# Fitting a nanobody to the helices of a HEPN domain protein

The surface this nanobody covers is mostly helical, with leucine, isoleucine and tyrosine side chains lying among charged ones, several of them arginines. It belongs to a HEPN domain-containing protein from Bacteroidales. Every structure and binding outcome here comes from computation, and nothing has been measured.

The target: MRQENGSVRKLRELLDDKIAAVESVMRKGLESASTDYCRFFEWKAAYLYKGELLRGHYRLLRNKVGRTDDVEDLKRYFGDIARYHKERLASGRPAGSGAHPMADTCHALSLECSRQVLKDCLEFSRLLSIGQPEQDVKEENGQPVKHRTNGLKR

The starting nanobody: QVQLVESGGGLVQAGGSLRLSCAASGRTSIIRAMGWFRQAQGKEREFVATIDFSDDSTYYTNSVKGRFTISRDDATNTVYLQMNSLKPEDTAIYYCAAIGLDPNLIVPDEDSYAYWGQGTQVTVSS

The two are predicted to dock like this:
Amino acid sequence: MRQENGSVRKLRELLDDKIAAVESVMRKGLESASTDYCRFFEWKAAYLYKGELLRGHYRLLRNKVGRTDDVEDLKRYFGDIARYHKERLASGRPAGSGAHPMADTCHALSLECSRQVLKDCLEFSRLLSIGQPEQDVKEENGQPVKHRTNGLKR
Amino acid sequence: QVQLVESGGGLVQAGGSLRLSCAASGRTSIIRAMGWFRQAQGKEREFVATIDFSDDSTYYTNSVKGRFTISRDDATNTVYLQMNSLKPEDTAIYYCAAIGLDPNLIVPDEDSYAYWGQGTQVTVSS
């Protein structure tokens, strides 16, 4: 018998939405490539490159979240991913790595993706923490719950 | 830091089968894809097959399509290469390789693979 954790289910839905949003942006960007390549290159190519990278990251995360309801395992996983991107953002590019004309630009775009995924993984860990089963908390005294802010907005 | 360990190589007659295994250890959460390259004596190392962990897409070089199957066991971070209908031309050292979270995802290009095993010999006799 399978029970689906409510927080993990909501995270699966969030990742599905993020993937769909990235794919929508990529589809729209591709529509312009055949009509005006210079404008495409100036304004759309970076979106598509980042979109491809970000889609891959989100699909990898979604695959992991789809295989388990174990909240603590997922939190450790997101922590590992976040640490990888933090380390990557802190390290320098090796000298002499100009393998092709766009190498430095592609690297900078990939670092933007690392910043986004780092931010996302921290948010996902917060979402998993506030979704634990617990008793209702009375709110009639007017005090908001501030410990898990900003990760609850839908 | 990821370590890859291959097993399952050996000697087999033409038309036979072998199954290669590659177990990943260390920081396995940062692996995006795993696959196989091979190098015959006197030749450059060439792409064989890879599985992308994000969507389980599989990629094969043309000469092995229909004969080789790559699969994975997510619980153990192990990837398998089932090699059927083996030919003498398949004789090579087979290397397990992995792509990290680095965005360079040109699957046939060995420069996309950050982690490498030691290799296992596969010999196909006539």

Residues are numbered sequentially along each chain, without an antibody numbering scheme. Each candidate makes one or two replacements in the parent, the best design so far, and is compared with it.

1. Does S54Y make the nanobody bind more tightly or more loosely than the parent? S54, in CDR2, rests against the target's R59 and L60. More loosely, the prediction says, and the candidate has no reliable docked position. Serine fits close against a helix, where a tyrosine ring may simply lack room.

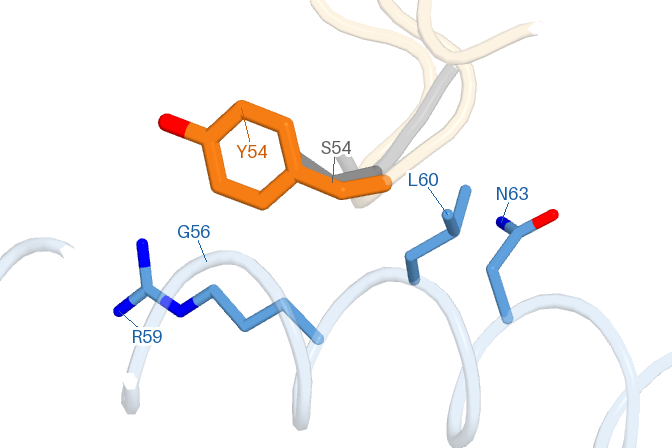
S54Y beside the target's G56, R59, L60 and N63, with the old side chain gray, the new one orange and target residues blue, as in all the close-ups. Throughout, dashed lines are the polar contacts of just the one model drawn; a bond that most other predictions lack is treated as absent in the text.

2. What does S29N do to the strength of the complex? S29, in CDR1, lies against the target's Y77. It is predicted to strengthen it. N29 keeps Y77 and also meets the target's D80 with a hydrogen bond, probably because its amide reaches farther than a serine hydroxyl. Elsewhere, the binder's D102 gains a salt bridge to R88. This candidate becomes the parent.

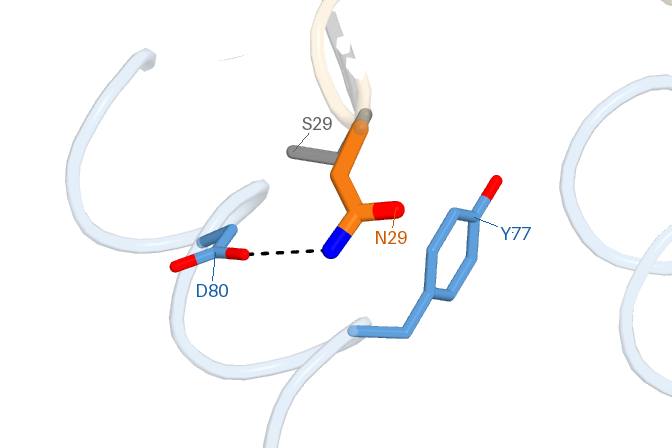
S29N with the target's Y77 and D80.

3. Is R27H + D56R expected to increase affinity? R27, in CDR1, forms a salt bridge with the target's E87 but sits near the like charge of R83. D56, in CDR2, has no steady contact in this parent. No, a decrease is expected, and the binding position becomes uncertain. Arginine at 56 might be repelled by the target's R67, which D56 pairs with in the starting design, but the two replacements cannot be judged separately.

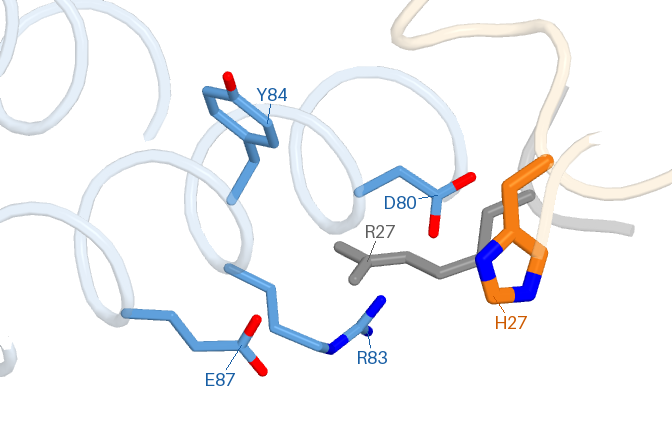
R27H with the target's D80, R83, Y84 and E87.

4. Is binding tighter or looser with D102N? D102, in CDR3, has its salt bridge to the target's R88 and a backbone hydrogen bond to Y84. Neither, as modelled: it binds about as well. N102 only grazes Y84, so the lost salt bridge seems to be worth little overall. The parent stays.

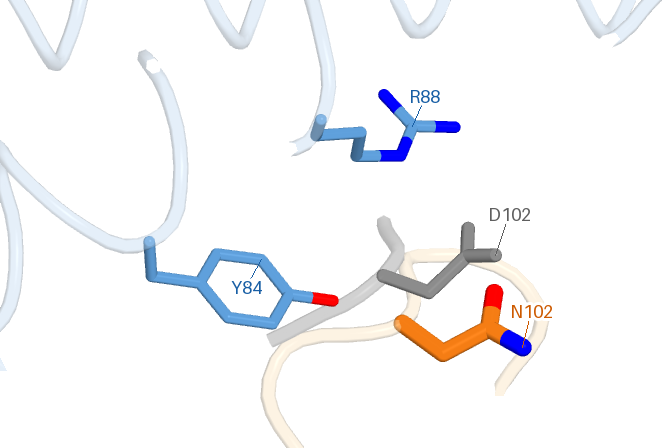
D102N with the target's Y84 and R88.

5. How does R32Q affect the complex? R32, in CDR1, lies across the target's G56 and L60. It weakens it greatly in the prediction, leaving no dependable binding arrangement. Glycine leaves an open spot on a helix, and arginine's long side chain may cover it in a way that glutamine cannot.

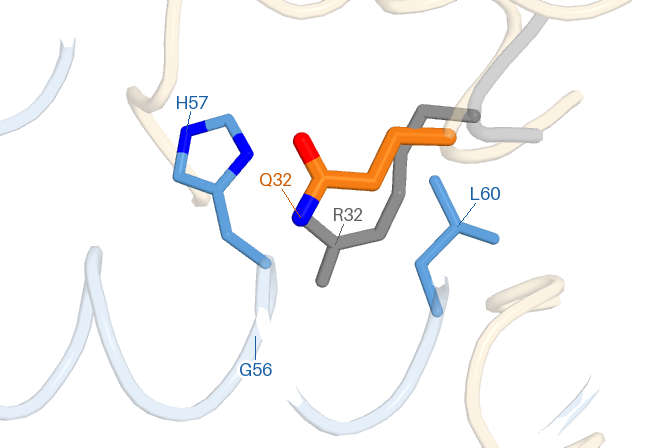
R32Q with the target's G56, H57 and L60.

6. Should I31W + L101F raise affinity? I31, in CDR1, just brushes the target's L60. L101, in CDR3, nestles against I81 and Y84 and makes a backbone hydrogen bond to Y84. No, a large drop is expected, and the nanobody no longer docks convincingly. Two bigger aromatic side chains may overcrowd the interface, though either could be responsible alone.

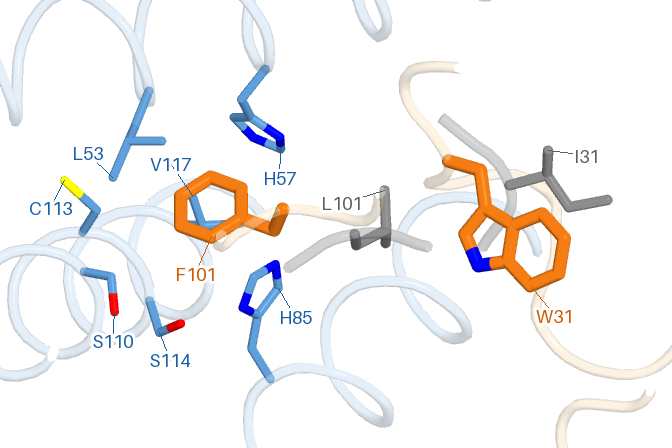
I31W + L101F with the target's L53, H57, H85, S110, C113, S114 and V117.

7. Does D102L bind more tightly or more loosely than the parent? D102 still pairs with the target's R88 and bonds to Y84 through the backbone. More tightly, by prediction. L102 settles among the target's L53, H57, H85, C113 and S114, with a backbone hydrogen bond to R88. Since the similarly sized asparagine brings no gain, the likely benefit is nonpolar burial more than removal of the charge. Among other shifts, the binder's R27 gains a salt bridge to D80, and S54 moves from R59 to G56. D102L is carried forward.

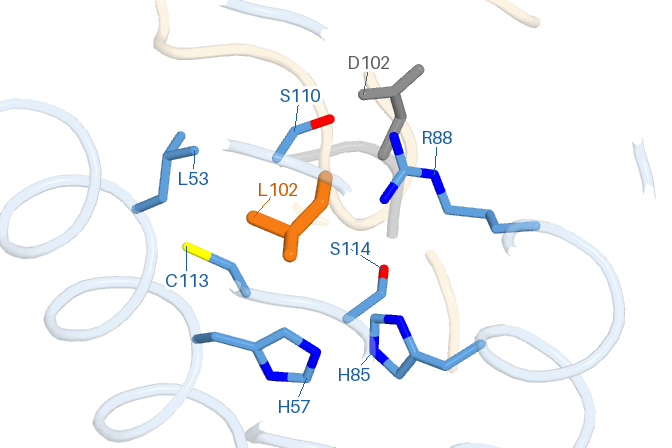
D102L with the target's L53, H57, H85, R88, S110, C113 and S114.

8. What happens to the strength of the complex with D52N? D52, in CDR2, makes no steady contact with the target. The modelled complex is much weaker. N52 makes no steady contact either, but the binder's R32 leaves G56 and R27 loses D80. The aspartate may hold the loops in shape from within the nanobody, although the contacts do not establish this.

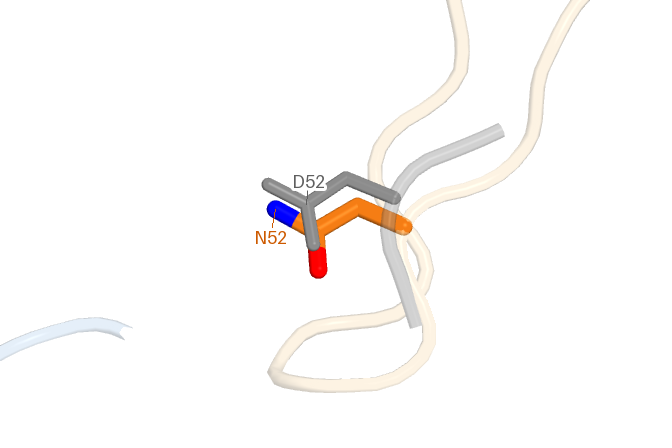
D52N, with no target residue close enough to be drawn.

9. Is L101M expected to improve affinity? In this parent, L101 touches the target's H57, I81 and Y84 and keeps its backbone bond to Y84. No, affinity is expected to fall. M101 retains all these contacts, while the R27 bridge to D80 disappears. The contacts explain little here, but branched leucine may fill the space better than flexible methionine.

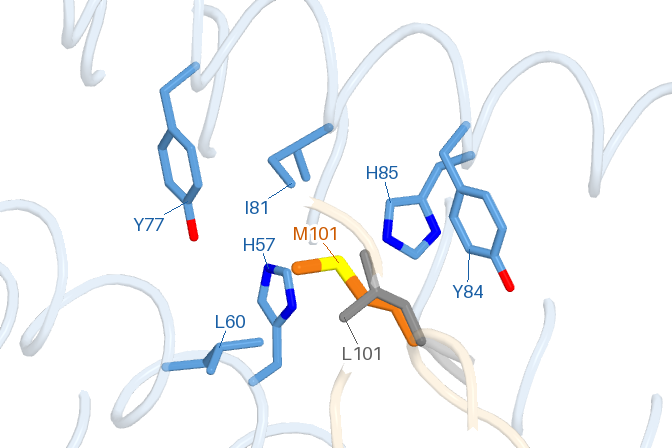
L101M with the target's H57, L60, Y77, I81, Y84 and H85.

10. Does R27D + N104I tighten or loosen binding? R27 now bridges to the target's D80 and E87, bonds to the D80 backbone and leans on Y84, still close to R83. N104, in CDR3, only skims L53. Binding is predicted to loosen. D27 has just a faint contact with R83, I104 still skims L53, and the binder's L102 loses C113. A negative charge near D80 and E87 is a plausible cause, but N104I may contribute.

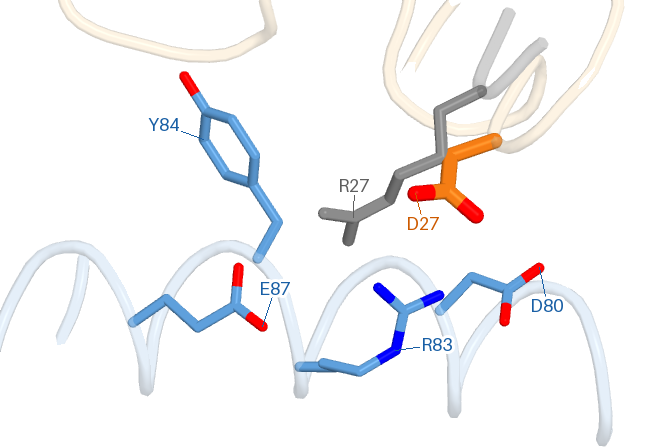
R27D with the target's D80, R83, Y84 and E87.

11. What does R32I do to the complex? R32 rests on the target's G56. It severely weakens the computed complex, and no trustworthy binding position emerges. With both a polar and a nonpolar substitute faring badly, this position seems to need arginine's reach, its charge or both.

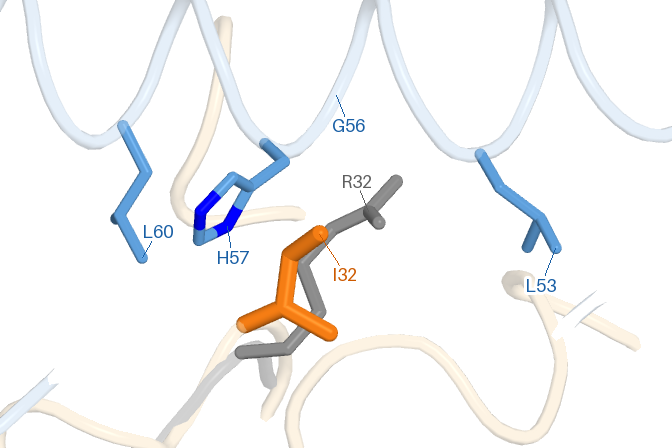
R32I with the target's L53, G56, H57 and L60.

12. Should we expect higher affinity from R27Y? R27 has its salt bridges to the target's D80 and E87, along with the D80 backbone bond and the Y84 contact. No, little change is expected. Y27 lies against D80, R83 and Y84, hydrogen bonding to R83 and to the backbones of the other two. These gains may just offset the lost salt bridges and the bonds that the binder's CDR2 gives up with R59 and N63. The parent keeps arginine.

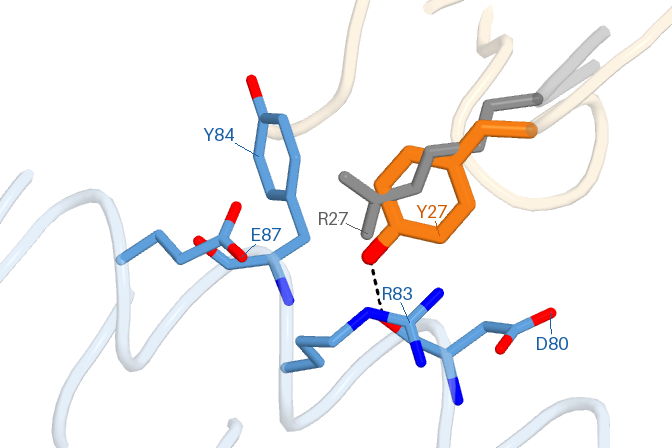
R27Y with the target's D80, R83, Y84 and E87.

13. Is G100A + I106H a tighter or a looser binder? Both positions are in CDR3, where G100 hardly reaches the target's Y84 and I106 has no steady contact. Tighter, according to the prediction. A100 now sits against Y84, while H106 makes no steady contact and R27 loses its bridge to D80. The added methyl group could improve packing and stiffen the loop, but neither replacement is tested alone. Both pass to the new parent.

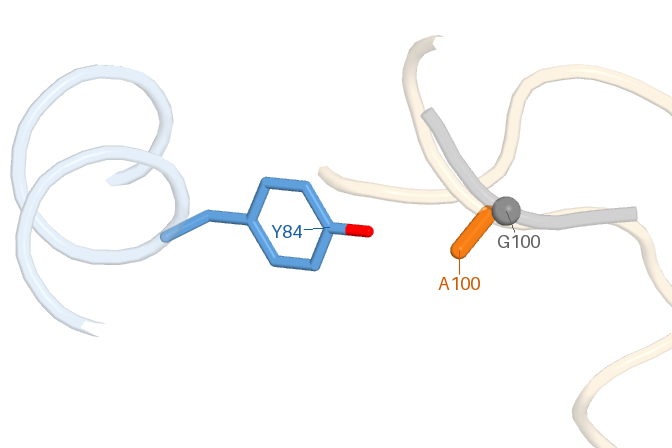
G100A with the target's Y84.

14. How does D111S change the strength of the complex? D111, in CDR3, has no lasting contact with the target. The prediction is a stronger complex. S111 has none either, and the binder's S54 loses a contact with R59, so the contacts do not account for the gain. An effect on loop shape or overall charge is possible. D111S is kept.

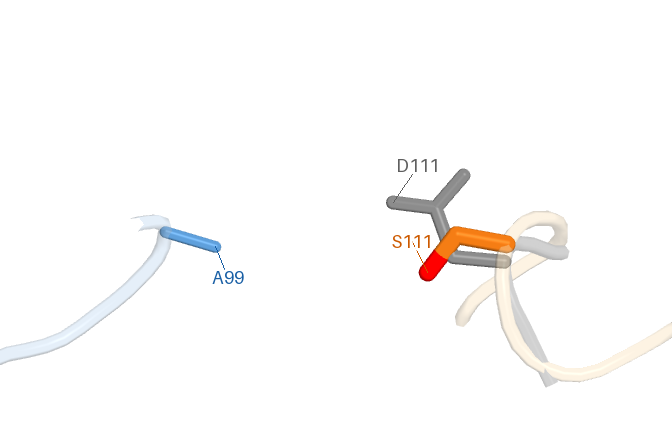
D111S with the target's A99.

15. Is R27I expected to increase affinity? Here R27 bridges to the target's E87 and remains near R83. No, affinity is expected to stay about the same. I27 touches D80, and CDR2 again gives up its bonds to R59 and N63. Losing the salt bridge may be balanced by new packing and relief from the R83 repulsion. The parent is unchanged.

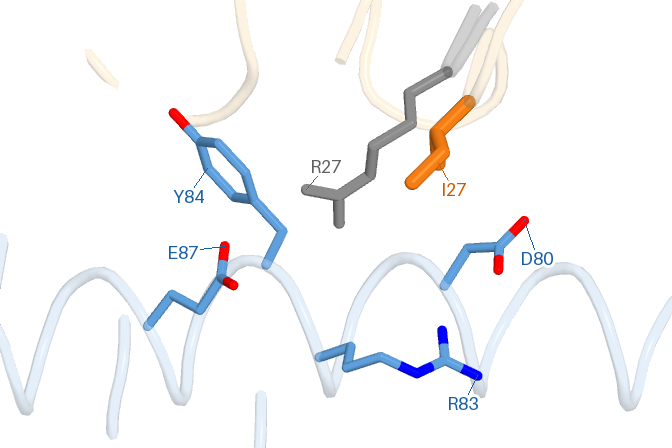
R27I with the target's D80, R83, Y84 and E87.

The best design is candidate 14, which carries S29N + G100A + D102L + I106H + D111S. It is predicted to bind far better than the starting nanobody, with a confidently modelled interface.

Its sequence: QVQLVESGGGLVQAGGSLRLSCAASGRTNIIRAMGWFRQAQGKEREFVATIDFSDDSTYYTNSVKGRFTISRDDATNTVYLQMNSLKPEDTAIYYCAAIALLPNLHVPDESSYAYWGQGTQVTVSS

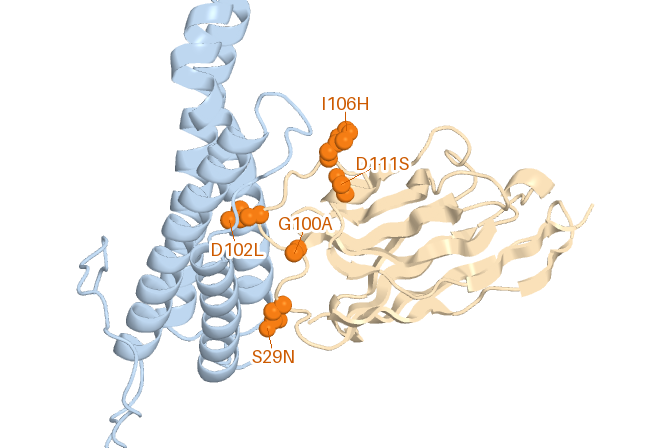
The final complex, with the target pale blue, the nanobody pale orange and side chains that differ from the start shown as orange spheres.

For this target, the predictions favor a nonpolar CDR3 core of modestly sized side chains. The binder's L101 lies against the target's H57, I81 and Y84, and L102 fills the site lined by L53, H57, H85, C113 and S114. The binder's I30 and A100 also cover Y84, although A100 is supported only together with H106.

Around that core, the predictions favor arginine at binder position 32, over the target's G56, and asparagine at 29, bonding to D80. A small residue suits 54, where the CDR2 backbone bonds to N63. The binder's D55 and D74 pair with the target's R59 and R67, though neither is tested by replacement. Outside the steady contacts, aspartate is preferred at 52 and serine at 111. Position 27 accepts arginine, tyrosine or isoleucine about equally.

The predictions argue against tyrosine at 54, glutamine or isoleucine at 32, asparagine at 52 and methionine at 101. The pairs I31W + L101F, R27H + D56R and R27D + N104I are also best avoided, with the blame within each unresolved.